Nanobody variants against Vibrio Na(+)-translocating NADH-quinone reductase subunit B

The target was subunit B of the Na(+)-translocating NADH-quinone reductase from Vibrio, represented by a sequence that may cover a single domain. The binding site comprised strands near the N-terminus, the adjoining loops and part of a helix.

Target sequence: MELQIESLEGGIYLAYSVDGEDRMLLRDRKHDPLKFQSLCQAKEHFKDENYHSACLVHLSAYDEMCGENIAAGIPLKTELQWF

Starting nanobody (VHH): EVQLVESGGGLVQAGGSLRLFCAASGFTVSDYAMAWLRQAPGKRREWVADILDDGTTGYADSVKDRFTISRDNAKNTVSLQMNSLKPEDTAIYFCARGYVPPGNGTIKIEGSAGYWGQGTQVTVSS

Structure prediction before any mutation:
């Protein structure tokens, strides 16, 4: 199982668990998405978890393209040495 | 042995309703989180709803106010009431077991190693 930290605009990070093709947004008991203000904060939250690996996913700011040009942003993945 | 068996799927017209059931054996559903996931053709499996051990429920934005998850502890079952169905709801629906670790409170779905049911097909025609 891989941990993915996704960087969003506004300095917010989300966390996903990835198991093969299944990607699941991690939430707290109130079903609110886990939100972190920094990679350090996220690392502290997951430090005792049993993930195999972690990566930072940074979706480039691709626009919601319309018309004939369908451009999907290619996520940038950076390995994190957390585990 | 943990087993989950989904049932109740079928073909239904848009705007209709359907109720799915998940029969659990090998464990007590009220001791765990229980979830419904779905997978449309060519798509990744996505979370639909869950119910935690304390009875707290959560729903994906796309199904909120249309779907209701519930649990029957006496029958050891979980169900998903689906109302106002749309063609976008067409998918194989899976029941899954999960839990919330006491330390960090993060909801975890046990999505590998046979903690999935076989799924039940829901087809919504326009």

All structures and effects on binding were computed, and none was measured. Variants were ranked in series, each made from the running best and compared with it. Residues are numbered sequentially along each chain, without an antibody numbering scheme, and all edits were in the nanobody.

In the starting model, CDR3 lay along a target loop, where nanobody G105 and I107 formed backbone hydrogen bonds with target R29 and R27, respectively. CDR2 met target R29 and H31, and the framework contributed contacts including a salt bridge from R45 to target D22.

Round 1. K108I replaced a CDR3 lysine that formed a salt bridge with target E49. The edit was predicted to improve binding and was carried forward. I108 made only light contact with target M1, L26 and Y51. These largely nonpolar neighbours may have suited isoleucine, and the salt bridge may have been worth little once the cost of removing water from its charges was paid.

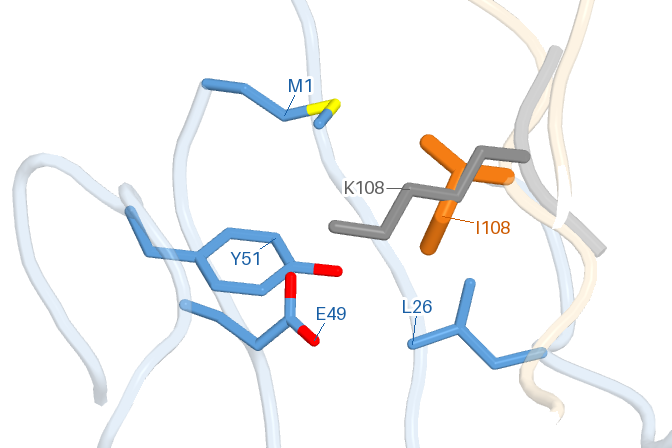
K108I beside target M1, L26, E49 and Y51, with the old side chain in gray, the new one in orange and target residues in blue. Each close-up shows one of several predicted models, with close polar atoms joined by dashes; the text follows the consensus of the predictions, so the two can differ.

Round 2. P101S and N104T were made together in CDR3. P101 had only grazed target E49, while N104 had rested against target H45 and hydrogen-bonded to its backbone and to E49. Predicted affinity increased, and both edits were kept. S101 gained a hydrogen bond to E49, and T104 lay against H45 and E49, retaining the bond to E49 but not that to the H45 backbone. Small hydroxyl side chains are plausible partners for a carboxylate, although the gain could not be assigned to either edit alone.

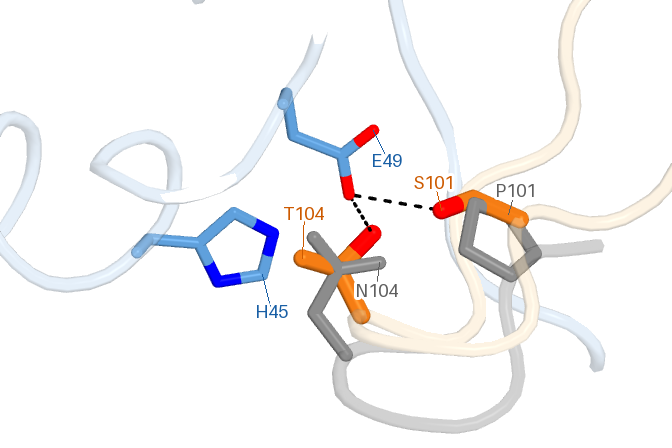
P101S and N104T with target H45 and E49.

Round 3. D50N removed the charge from a CDR2 residue that hydrogen-bonded to target H31. Predicted binding was essentially unchanged, and the running best kept D50. Asparagine made the same bond, suggesting that this contact did not depend on a negative charge.

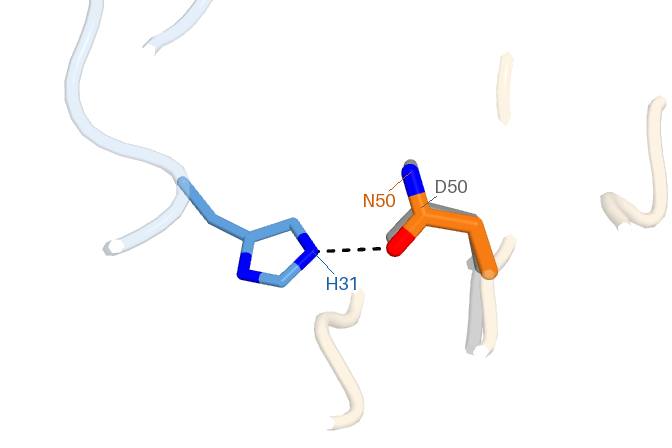
D50N with target H31.

Round 4. T56S took a methyl group from a CDR2 threonine in marginal contact with target R29 and H31. The modelled interface neither improved nor deteriorated, so the edit was set aside. S56 had no consistent contact with the target, which implied that the threonine's contacts had contributed little.

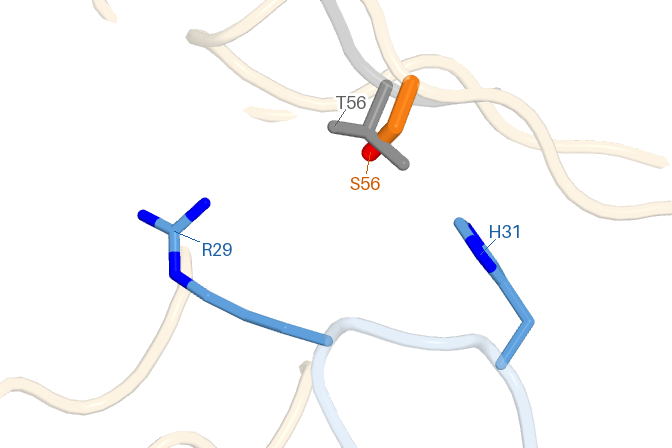
T56S with target R29 and H31.

Round 5. T104L replaced the CDR3 threonine that lay against target H45 and E49 and hydrogen-bonded to the latter. Predicted affinity decreased, and T104 was retained. Leucine still met H45 but lost contact with E49, and the bond from nanobody S101 to E49 also disappeared. The larger, nonpolar side chain probably disturbed the polar arrangement around this glutamate, with effects beyond its own position.

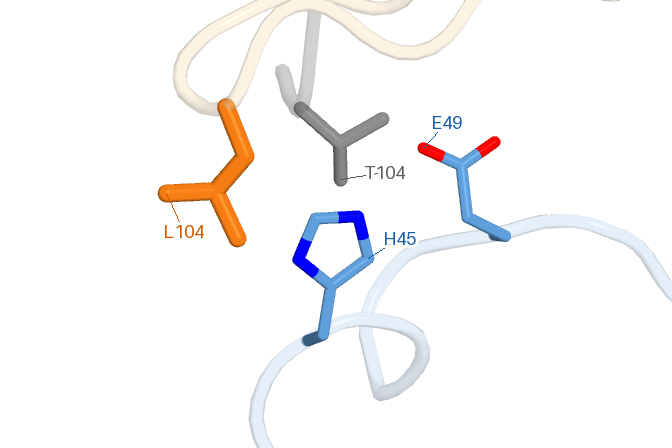
T104L with target H45 and E49.

Round 6. T56H placed an imidazole ring where the CDR2 threonine had brushed target R29 and H31. Predicted affinity stayed about level, and the running best stood. H56 touched only H31, and lightly, so its extra bulk apparently found no useful surface to cover.

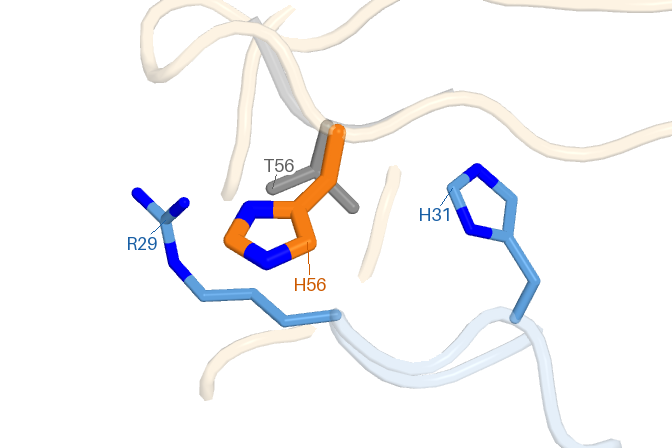
T56H with target R29 and H31.

Round 7. I107Q altered a CDR3 residue that paired through its backbone with target R27 and packed against target D28 and H31. The edit was predicted to impair binding and was dropped. Q107 kept the backbone bond, lay against R27 and D28, and added hydrogen bonds to H31 and the D28 backbone, while nanobody T104 lost its packing against target E49. The added bonds may not have repaid the cost of desolvating and ordering a long polar side chain.

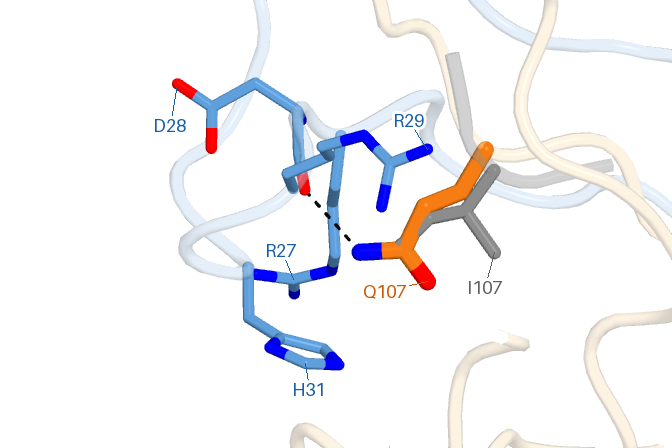
I107Q with target R27, D28, R29 and H31.

Round 8. T57I made a CDR2 position more hydrophobic where threonine had only just reached target H31. There was no appreciable change in predicted binding, and T57 stayed. Isoleucine made similarly faint contact with H31, probably burying too little surface to matter.

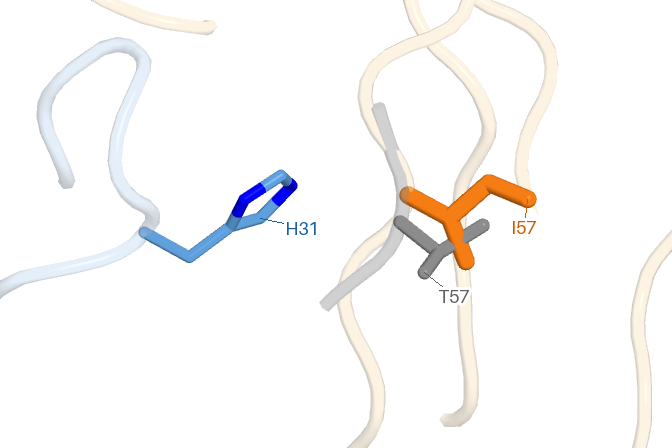
T57I with target H31.

Round 9. I107D put a carboxylate in place of the CDR3 isoleucine that lay against target D28 and H31 and shared a backbone bond with target R27. Predicted affinity decreased sharply, and the edit was rejected. The variant could not be placed reliably on the target, so its contacts were unknown. In the earlier pose, aspartate would have sat near target D28, making charge repulsion and the cost of burying a charge plausible causes.

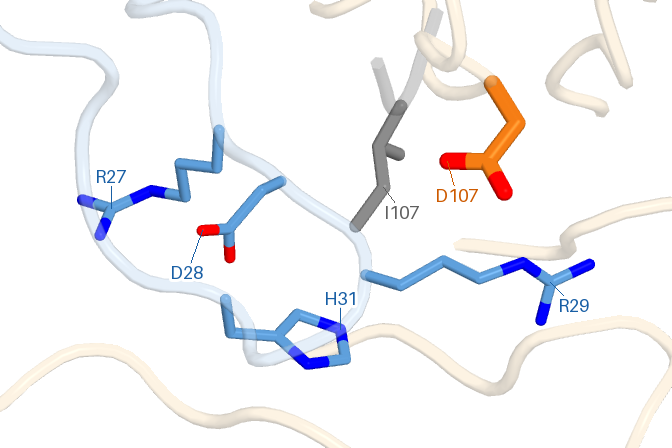
I107D laid onto the earlier design's pose, with target R27, D28, R29 and H31.

Round 10. G111L added a side chain to a CDR3 glycine that had skimmed target D19. The modelled interface improved, and this variant became the running best. L111 packed against D22 and M24 on a target strand. It probably filled space that glycine had left open, with the methionine offering a suitably nonpolar partner.

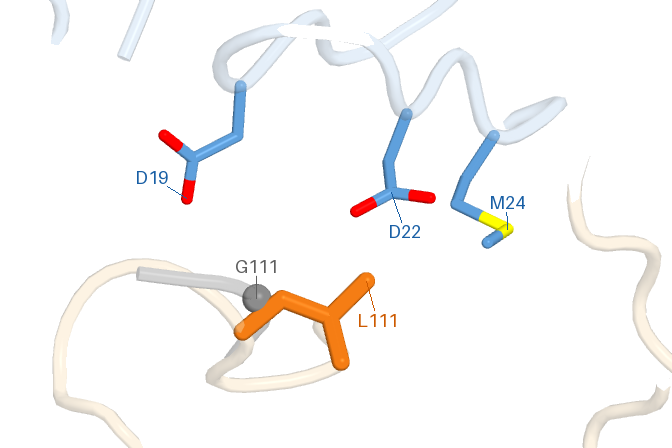
G111L with target D19, D22 and M24.

Round 11. T57S trimmed the CDR2 threonine at the fringe of target H31. Binding was predicted to remain much the same, and the edit was not adopted. Serine kept the faint contact with H31. Together with round 8, this suggested that position 57 was insensitive to modest changes in size or polarity.

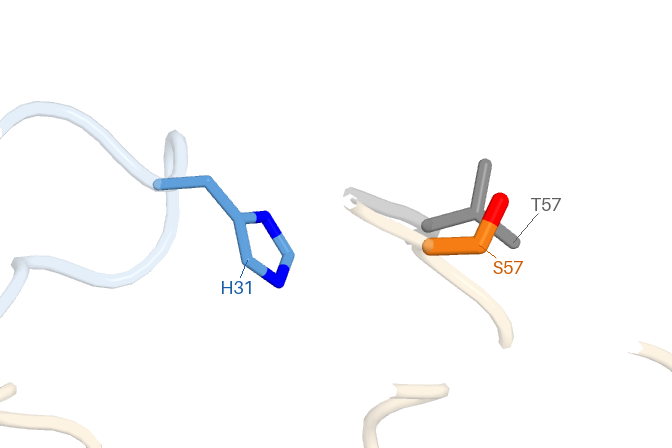
T57S with target H31.

Round 12. L111F introduced an aromatic ring where the CDR3 leucine rested on target D22 and M24. The modelled interface deteriorated, so L111 was kept. F111 contacted target D19 as well as D22 and M24, and nanobody framework W47 gained contact with M24. These additions did not explain the decline, though the rigid ring may have fitted less comfortably than leucine.

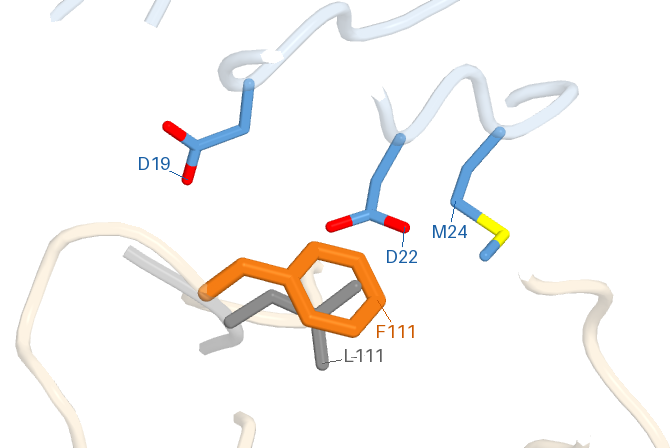
L111F with target D19, D22 and M24.

Round 13. T56N substituted an amide for the CDR2 threonine that lightly touched target R29 and H31. Predicted affinity hardly moved, leaving the running best as it was. N56 hydrogen-bonded to the R29 backbone, and nanobody S112 gained packing against target D19. At the edge of the interface, the new bond may simply have replaced one to water.

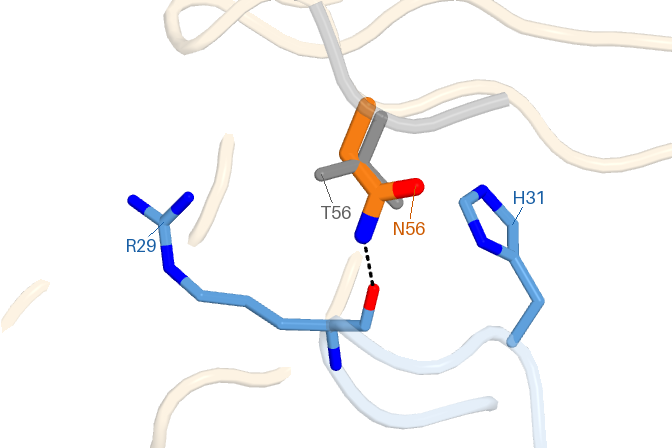
T56N with target R29 and H31.

Round 14. I107V shortened by one carbon the CDR3 isoleucine that contacted target D28 and H31 and paired with the backbone of target R27. The edit was predicted to improve binding and entered the running best. V107 kept the backbone bond but gave up the packing against D28 and H31. Elsewhere, nanobody I108 settled against target E49 and L111 reached target M1 and S17, while T104 lost its hydrogen bond to E49. A smaller side chain that remained nonpolar and β-branched may have preserved the backbone pairing while letting the rest of CDR3 sit more closely.

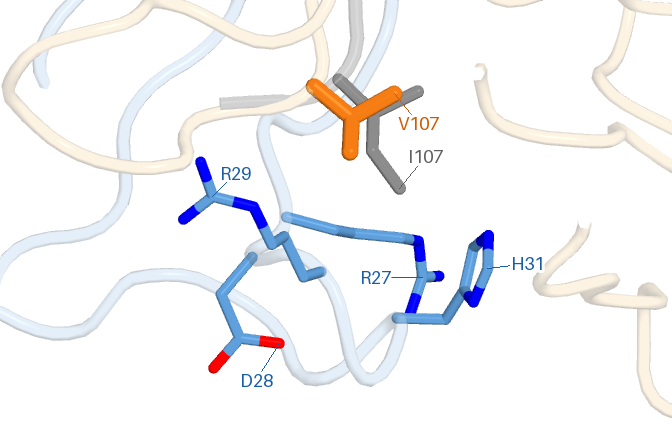
I107V with target R27, D28, R29 and H31.

Round 15. I108L moved the branch point of the CDR3 side chain that now rested against target E49. A large decrease in predicted affinity followed, and I108 was retained. L108 made only glancing contact with target L26, E49 and Y51. Nanobody L111 lost target M1 and S17, although T104 regained its bond to E49. Because the two isomers have similar size and hydrophobicity, shape was the likely cause, with β-branching perhaps helping to position this part of the loop.

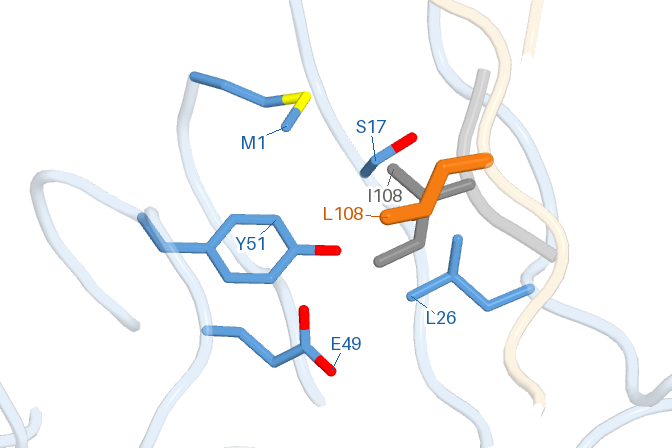
I108L with target M1, S17, L26, E49 and Y51.

Round 16. Y99H exchanged a CDR3 tyrosine in slight contact with target E49 for a smaller ring. The effect on predicted binding was negligible, and Y99 remained. H99 was similarly peripheral to E49. Nanobody S112 gained a hydrogen bond to target D19 and T106 lost its packing against target L26, changes that were presumably minor or offsetting.

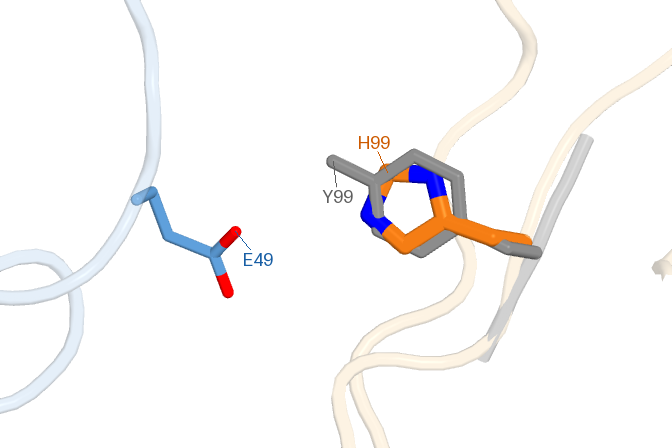
Y99H with target E49.

Round 17. S101L and I108K together changed CDR3 residues that met target E49, the serine through a hydrogen bond and the isoleucine through packing. The modelled interface deteriorated markedly, and neither edit was kept. L101 lay against E49 without a hydrogen bond, and K108 formed a salt bridge with it. Nanobody framework L37 lost contact with target M24, and L111 with target M1 and S17. The salt bridge apparently did not compensate for these losses, consistent with round 1, but the share due to each edit was unresolved.

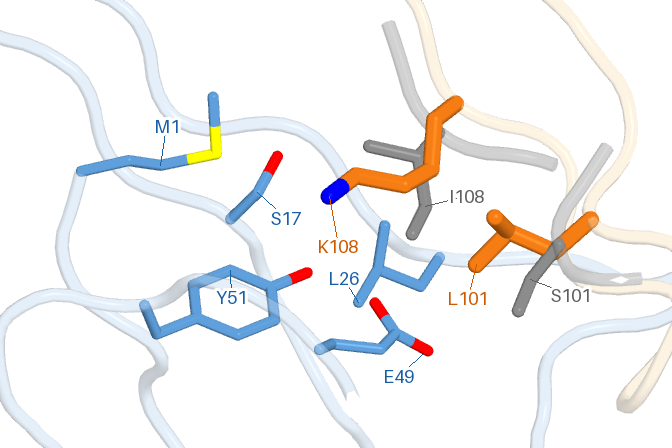
S101L and I108K with target M1, S17, L26, E49 and Y51.

The best design overall was the variant from round 14, carrying P101S, N104T, I107V, K108I and G111L, all in CDR3. It was predicted to bind far better than the starting nanobody, although its interface was modelled with only moderate confidence.

Final sequence: EVQLVESGGGLVQAGGSLRLFCAASGFTVSDYAMAWLRQAPGKRREWVADILDDGTTGYADSVKDRFTISRDNAKNTVSLQMNSLKPEDTAIYFCARGYVSPGTGTVIIELSAGYWGQGTQVTVSS

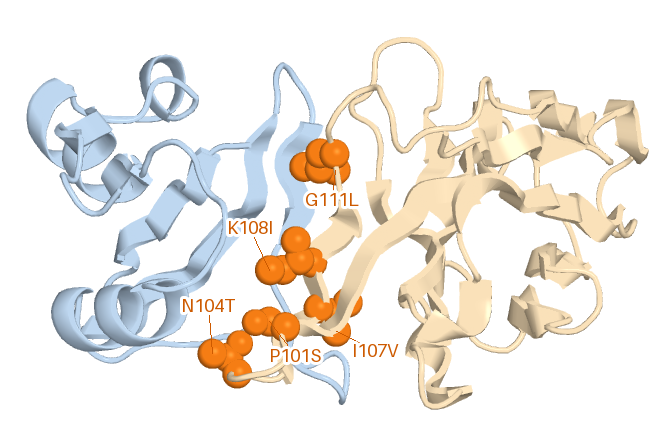
The whole final complex, with the target in pale blue, the nanobody in pale orange and side chains that differ from the start as orange spheres.

Against this target, the predictions favored an interface carried by CDR3, with backbone bonds from nanobody positions 105 and 107 to target R29 and R27. They favored valine over isoleucine at 107, isoleucine at 108 beside target E49, and leucine at 111, where it covered target M1, S17, V18, D19, D22 and M24. Small hydroxyl residues at 101 and 104 were favored as a pair near target E49 and H45. Nanobody L37, R45, W47, L52, V100 and T106 also contacted the target but were not varied. Position 50 accepted either aspartate or asparagine as a partner for target H31, and the edits tried at 56, 57 and 99 made little difference.

The predictions argued against glutamine and especially aspartate at 107, leucine at 104, leucine or lysine at 108, and glycine or phenylalanine at 111. An added hydrogen bond or salt bridge was no guarantee of higher predicted affinity, which tracked more closely with aliphatic side chains of suitable size and branching at 107, 108 and 111.